Editing a minibinder against a Bifidobacterium HNH domain-containing protein

The target was an HNH domain-containing protein from Bifidobacterium, possibly a single domain of it.

Target sequence: MSRRKTDNPSKKTCDMVDSRDGYRCVRCGRSLYAVSGSRHHRMLRKQAPKSIKHNVENLILLCGSGDTGCHGYVHANPAESYGKGWMVKSYEIPASKPLLTFHGWVLLHHDGTMAPYRMEKS

Starting binder: MTEEEFMKELGGKSDLSDKGKKMKKMFRKFIKKKLPKIVEKYKNGEVKSEEDIYKLLKKWVKEDGIPFDSDDDNKGAILLIMKYLKSL

This is the structural model for those sequences.
């Protein structure tokens, strides 16, 4: 079996992620119709095993690129990103890690759905 | 910046699904149609700020019956429009 040169999510996976996120940056809510954007791997490509790397719950839409917009912000602020679920540690499970979005906290399910998550604050 | 450069930057590099590409095309047509009117209003002093652009786009989205939420869908476009206006 030859190795593929590209290591990217499938078209089906990309369709699911884009539809789940409403074609908007999950952090700021800006439409990717009006601003540039990309799919961000919550558990980074270099850290994620194959069973997680391109799963829908490991992918979120962010405006910008790796150095611009919210995508750039997330990479430039790792402590905040790990705390808010924009990044996921290699020993964590993306589907179990709460994600802060412009609508509030959610969990992203392996099947491509999402549900509100209640963060306990007194 | 030229109008062509503005339109090329609008939406930027985004690898969207087929449905998302369709919606982006519709949004770009809407902005391209309205841009000359915004430019005219900027030159005559009627448009001075991002808030003025926001109010115009919100009004036109509603009048044209476009399926975009003007509050969220227009924010990125407003920043780019203001950049374009300042470059004229």
């Amino acid at each position: 079996m030859s190795r593929r040169k590209t290591d990217n999510p499938s078209k089906k996976t990309c369709d699911m992620v884009d539809s789940r996120d409403g074609y908007r940056c999950v952090r700021c809510g800006r439409s990717l119709y009006a601003v540039s954007g990309s799919r961000h791997h919550r558990m980074l490509r270099k850290q994620a095993p194959k069973s997680i790397k391109h799963n829908v719950e490991n992918l979120i839409l962010l405006c910008g690129s790796g150095d611009t917009g919210c995508h750039g912000y997330v990479h430039a602020n790792p402590a905040e990103s790990y705390g808010k679920g924009w990044m996921v540690k290699s020993y964590e499970i993306p589907a179990s890690k709460p994600l802060l979005t412009f609508h509030g906290w959610v969990l992203l399910h392996h099947d491509g759905t999402m549900a509100p998550y209640r963060m306990e604050k007194s | 910046m030229t109008e062509e450069e503005f339109m090329k930057e609008l939406g930027g590099k985004s690898d969207l699904s087929d449905k998302g590409k369709k919606m982006k095309k519709m949004f770009r047509k809407f902005i391209k149609k309205k841009l000359p009117k915004i430019v005219e209003k900027y030159k005559n002093g009627e448009v001075k700020s991002e808030e003025d652009i926001y109010k115009l786009l919100k009004k036109w989205v509603k009048e044209d019956g476009i399926p975009f939420d003007s509050d969220d869908d227009n924010k990125g476009a407003i920043l780019l429009i203001m950049k374009y206006l300042k470059s004229l």

Nothing here was measured in a laboratory: all structures were computed, and every effect was judged from the predicted interface.

1. The first candidate made the edit G20N in the starting binder, which served as the baseline. G20, in the binder's helix 2, lay just within reach of the target's Y23 and Y33. The predicted effect was negative, and the baseline stood. The complex could no longer be modelled reliably, so the reason is a guess: there may have been little room for a side chain beside those tyrosines.

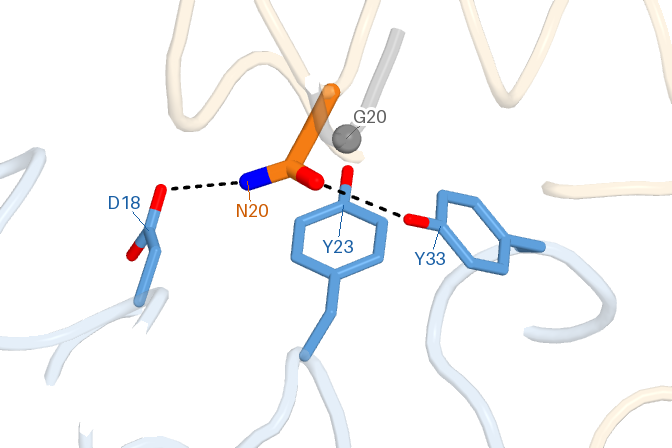
G20N near the target's D18, Y23 and Y33, with the old side chain in gray, the new one in orange and target residues in blue. In every panel, a dashed line is a polar contact in that particular model; the description keeps to bonds found in a majority of the models.

2. Next came G11V and L16W, both in binder loops. G11 had made a backbone hydrogen bond with the backbone of the target's A34, and L16 had rested against the target's L32. This candidate ranked worse and was dropped. Its placement on the target was uncertain. Valine may have restricted the loop, or tryptophan may have fitted poorly where leucine sat.

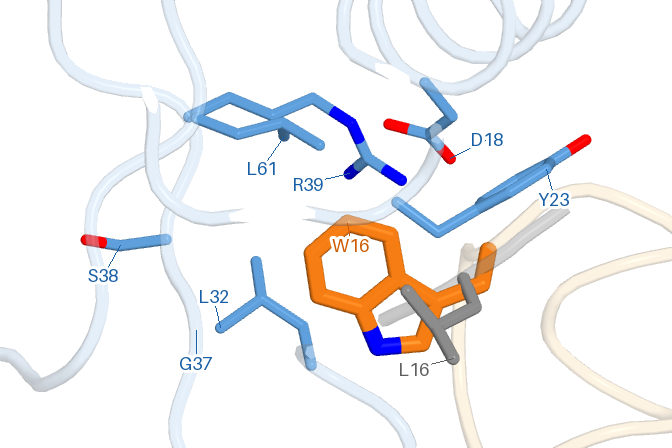
L16W among target residues including Y23, L32 and R39.

3. D73Q was combined with L79E. D73, in the binder's helix 4, had formed a salt bridge with the target's R24, while L79, in helix 5, had no lasting contact. The predicted effect was positive, and the candidate became the baseline. Q73 hydrogen-bonded to the backbone of the target's G22 and lay against its Y33, and E79 formed a salt bridge with its R30. The binder's D15 also gained a backbone hydrogen bond with the target's G37. Glutamine's longer reach and the new charge pair were both plausible contributors.

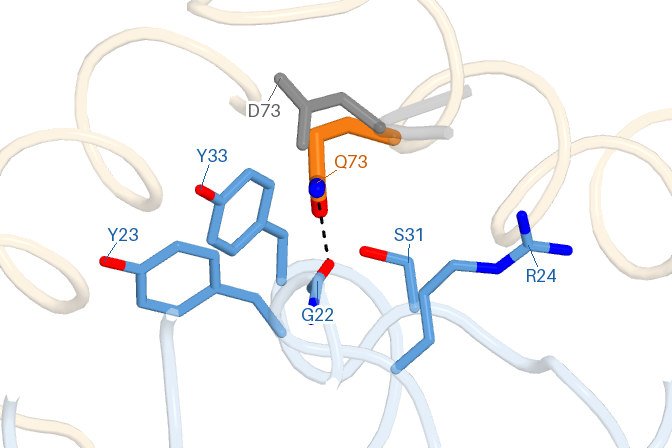
D73Q near the target's G22, R24, S31 and Y33, with the old binder laid onto the new pose.

4. This candidate carried G12M and K24I. The binder's loop residue G12 had grazed the target's S36, and its K24, in helix 2, had leaned on the target's Y33. It ranked far worse and was discarded. No trustworthy arrangement of the complex emerged. The loop may have needed glycine's flexibility, or branched isoleucine may have been a poor substitute for lysine's long, pliable chain along the ring.

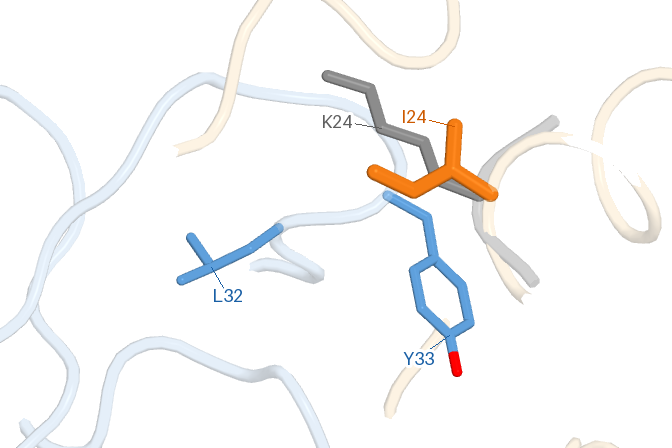
K24I beside the target's L32 and Y33.

5. L16M came with A77V. L16 had sat against the target's L32, and A77, in the binder's helix 5, had lightly brushed the target's A34. The predicted effect was strongly negative, so neither edit was kept. The binder had no dependable position on the target. Both edits preserved hydrophobic character, which suggested that shape mattered at one or both sites.

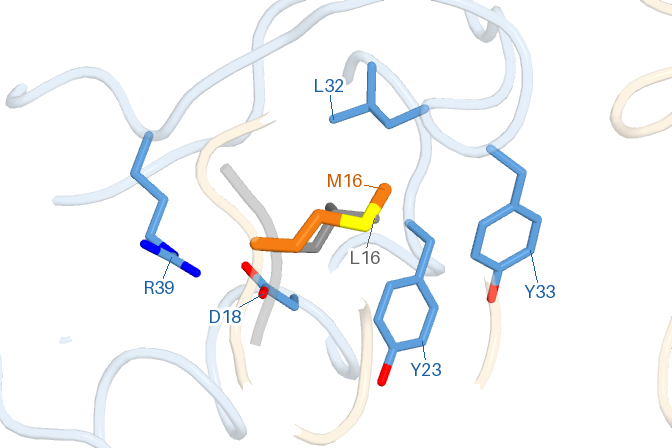
L16M among the target's D18, Y23, L32, Y33 and R39.

6. K75V changed a binder loop residue that had no consistent contact with the target. The candidate ranked better and took over as the baseline. V75 made only a glancing contact with the target's R30, which explained little. Removing a positive charge near that arginine may have helped, or valine may have favored a more suitable backbone shape.

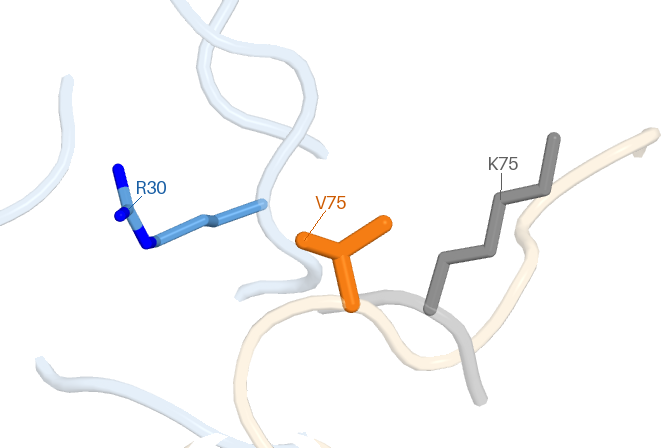
K75V beside the target's R30, with the old binder laid onto the new pose.

7. Y54K and D72K were tried together. Y54, in the binder's helix 3, had no regular target partner, while D72, in helix 4, had lain against the target's R24 and formed a salt bridge with it. The predicted effect was positive, and both edits were carried forward. K54 stayed clear of the target, and K72 still rested on R24 without the salt bridge. The binder's V75 gained a backbone hydrogen bond with the target's S31, and its D15 met the target's S38, although its S14 lost a bond to the target's G37. The charge pair was apparently dispensable, but neither edit could be credited alone.

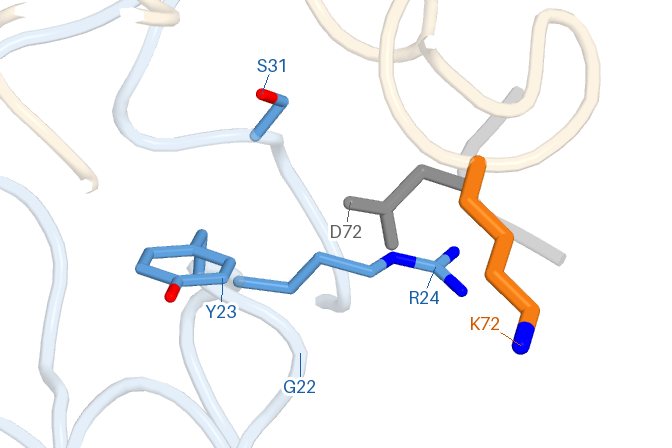
D72K near the target's G22, Y23, R24 and S31.

8. L16I and S17T altered neighboring binder loop residues. L16 had touched the target's L32 and Y33, while S17 had touched the target's D15 and hydrogen-bonded through its backbone to the target's D18. The pair ranked worse, leaving the baseline in place. I16 kept L32 but lost Y33, and T17 retained serine's contacts and added the target's C14. Elsewhere, the binder's S14 and K24 gained hydrogen bonds to the target's backbone. These gains did not rescue the candidate, perhaps because isoleucine branches closer to the backbone and fitted the site less well.

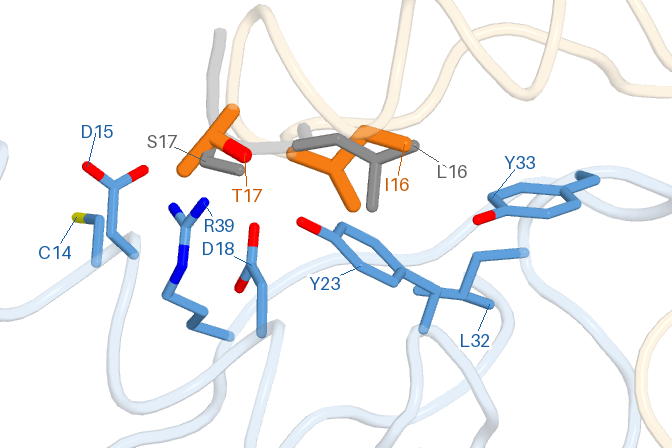
L16I and S17T near target residues including C14, D15, D18, L32 and Y33.

9. V61I lengthened a residue in the binder's helix 3 that had no persistent target contact. Its predicted effect was negative, and it was set aside. I61 did not engage the target either, so the contacts offered no explanation. The added carbon may have disturbed the binder's own packing.

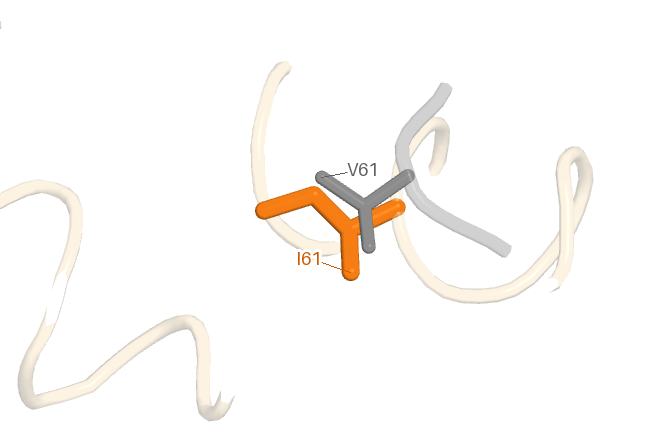
V61I, with no target residue close enough to be drawn.

10. I78D put a charge in the binder's helix 5, where isoleucine had made no regular contact with the target. The candidate ranked about the same, and the baseline was retained. D78 also found no partner, though the binder's S14 regained its hydrogen bond to the backbone of the target's G37. The position seemed to tolerate very different chemistry.

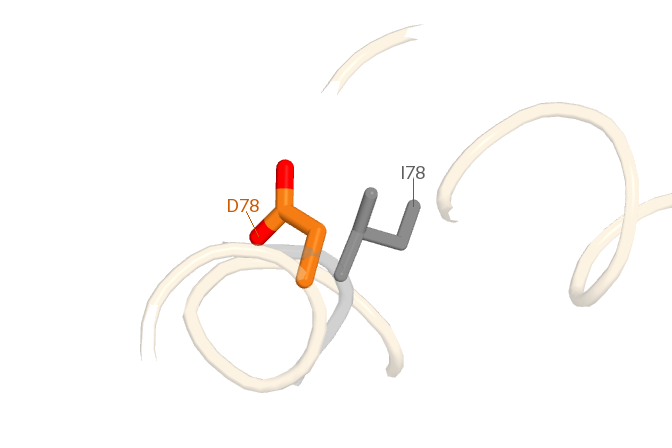
I78D, with no target residue near enough to be shown.

11. K19F was paired with I66M. K19, in the binder's helix 2, had only skimmed the target's Y23, and the loop residue I66 had no stable target contact. This candidate ranked better and became the baseline. F19 settled against Y23, while M66 remained off the interface. Contact between aromatic rings was an appealing explanation, although an indirect contribution from methionine could not be excluded.

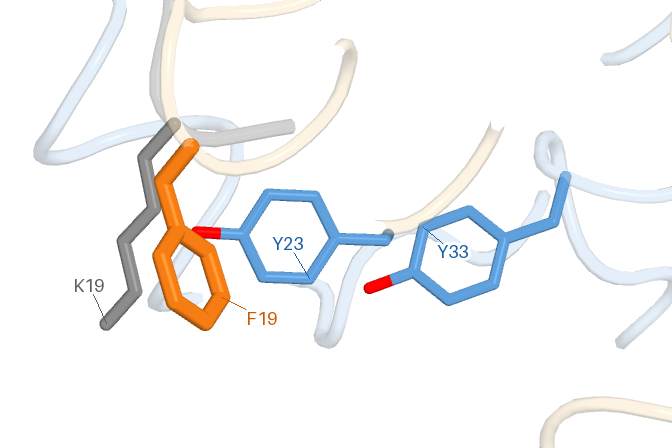
K19F beside the target's Y23 and Y33.

12. D15E and L16R came next. D15, in the binder's short strand, had made backbone hydrogen bonds with the target's G37 and R39, touched its S38 and formed a salt bridge with R39. L16 had lain against the target's L32. The predicted effect was strongly negative, and the edits were dropped. The modelled docking became unreliable. Glutamate's extra length may have upset the strand pairing, or arginine may have been a poor match for a hydrophobic site near R39.

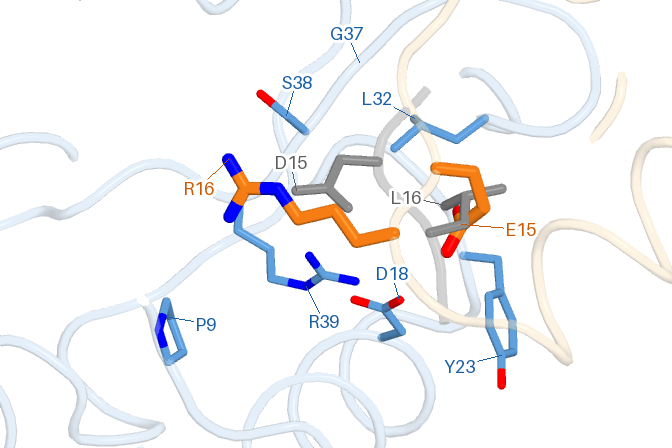
D15E and L16R near the target's L32, G37, S38 and R39, with the variant laid onto the earlier design's pose.

13. F19K restored the original lysine, alongside Q73E. F19 had rested on the target's Y23. Q73 had hydrogen-bonded to the target's G22 backbone and S31, and had touched its Y33. The candidate ranked far worse, so the baseline held. K19 scarcely reached Y23, E73 kept only Y33, and the binder's V75 lost its backbone bond with S31. Unlike glutamine, a charged glutamate side chain cannot donate a hydrogen bond, which may have unravelled this network. Losing the aromatic contact could also have contributed.

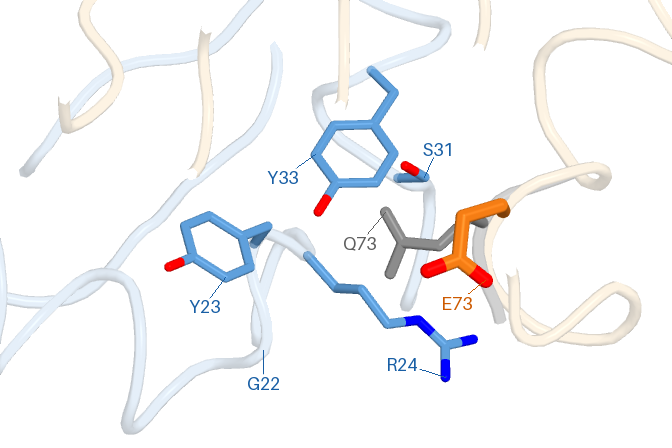
Q73E near the target's G22, Y23, R24, S31 and Y33.

14. N74S shortened a residue in the binder's helix 4 that had no sustained contact with the target. The predicted effect was positive, making this the new baseline. S74 had no target partner either, so the contacts did not account for the gain. Serine may have helped position its binder neighbors Q73 and V75.

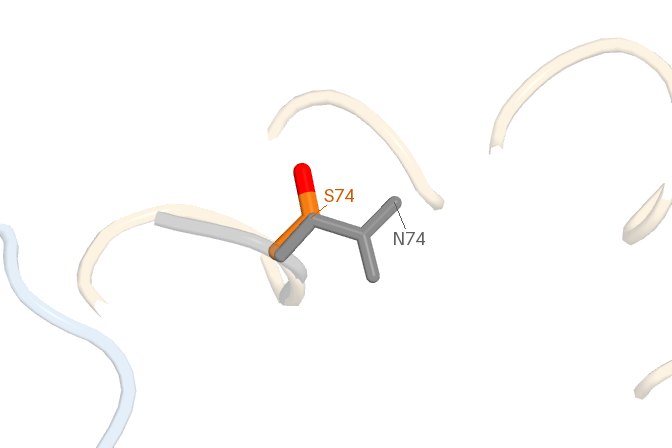
N74S, with no target residue close enough to appear.

15. S14N was joined by K72R. S14, in the binder's strand, had hydrogen-bonded to the backbone of the target's L32, V35 and G37, and K72 had lain along the target's R24. The predicted effect was roughly neutral, and the baseline was kept. N14 preserved the bonds to L32 and V35 but merely touched G37. R72 still met R24, with the like charges close together. The binder's K13 gained a hydrogen bond to the target's S36, and its S17 touched the target's D18, while its D15 lost the G37 bond and the S38 contact. Gains and losses may have cancelled.

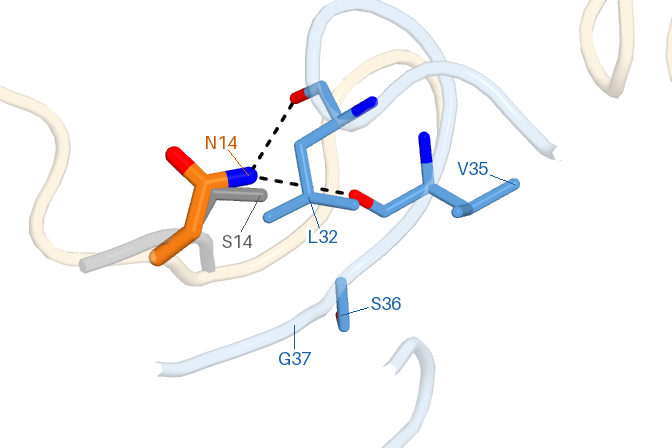
S14N beside the target's L32, V35, S36 and G37.

16. This candidate combined K24F and Q73L. Both of the original binder residues had touched the target's Y33, and Q73 had also hydrogen-bonded with its G22 and S31. It ranked far worse and was not kept. The prediction left the binder's location in doubt. Leucine could not supply glutamine's side-chain hydrogen bonds, and a rigid phenylalanine may have fitted against Y33 less easily than lysine.

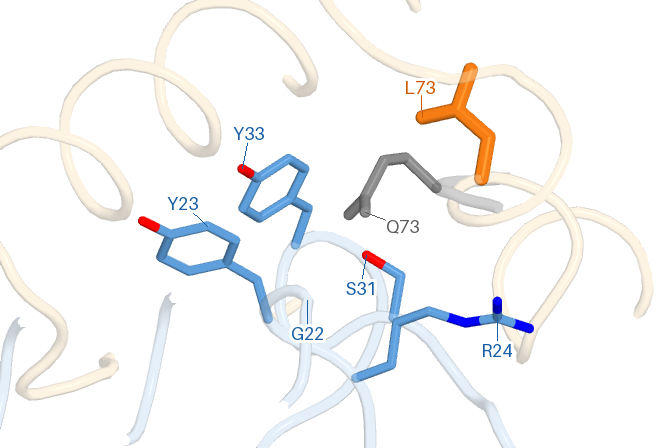
Q73L near the target's G22, S31 and Y33, with the variant laid onto the earlier design's pose.

17. L16F was tried alone, replacing the binder leucine that had nestled against the target's L32 and Y33. The predicted effect was strongly negative, and the baseline stayed. F16 kept those partners and also reached the target's D18 and Y23, and other contacts appeared elsewhere. However, the binder's S14 lost its hydrogen bonds to the target's L32, V35 and G37. The ring probably shifted the neighboring strand, again suggesting that this site suited leucine's particular shape.

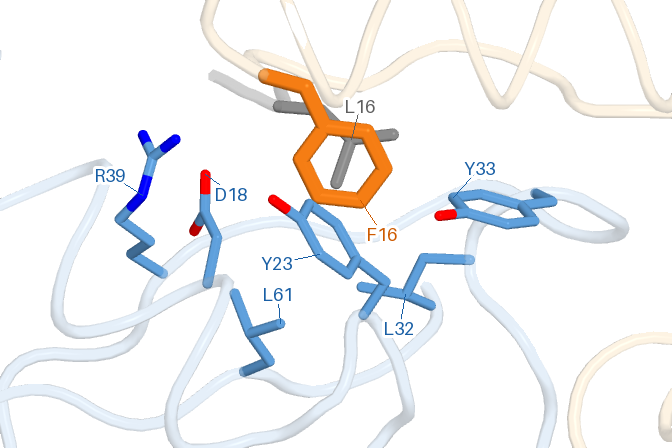
L16F among target residues including D18, Y23, L32 and Y33.

18. L10Y came with K72D, a return to the original aspartate. The binder's loop residue L10 had touched the target's A34, and K72 had rested on the target's R24. The candidate ranked worse and was dropped. Y10 still touched A34, and D72 recovered the salt bridge with R24 and added a backbone hydrogen bond to it. The binder's G11 switched its backbone bond from the target's A34 to S36, while its K24 and Q73 gained contacts. Tyrosine may have displaced the loop, but either edit could have been responsible.

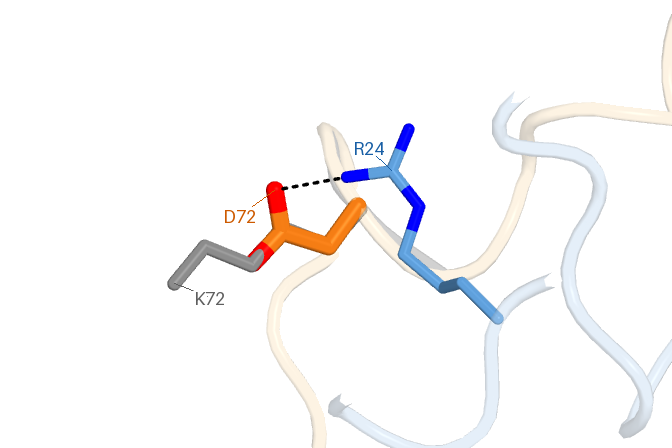
K72D beside the target's R24.

The best design overall was candidate 14, which carried K19F, Y54K, I66M, D72K, D73Q, N74S, K75V and L79E. It ranked far better than the start, and its interface was predicted with confidence.

Final binder: MTEEEFMKELGGKSDLSDFGKKMKKMFRKFIKKKLPKIVEKYKNGEVKSEEDIKKLLKKWVKEDGMPFDSDKQSVGAIELIMKYLKSL

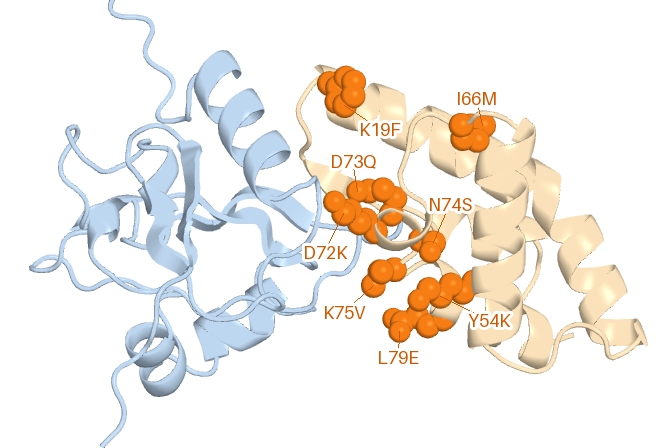
The whole final complex, with the target in pale blue, the binder in pale orange and side chains that differ from the start as orange spheres.

Against this target, the predictions favored a binder that followed the exposed backbone from L32 to R39. The binder's G11 and a small polar residue at 14 supplied hydrogen bonds there, and its D15 paired with the target's strand and R39. Just beyond, the binder's S17 bonded through its backbone to the target's D18, and the binder's D18 formed a salt bridge with the target's K11. Leucine was preferred at binder position 16: every candidate that replaced it ranked worse, although only phenylalanine was tested alone.

The target's Y33 was the hydrophobic center, surrounded by the binder's L16, M23, K24, F27 and Q73. Nearby, the favored designs placed an aromatic residue at binder position 19 against the target's Y23 and kept glycine at 20. They also used a neutral amide at 73 for the target's G22 and S31, serine at 74, valine at 75 and an acid at 79 facing the target's R30.

The predictions argued for caution in replacing the binder's G11, G12, G20 or K24, in enlarging residue 16, and in giving up the amide at 73, though most of this evidence came from paired edits. They did not require a salt bridge with the target's R24, and they did not reward added contacts that came at the expense of the hydrogen bonds to the target's backbone.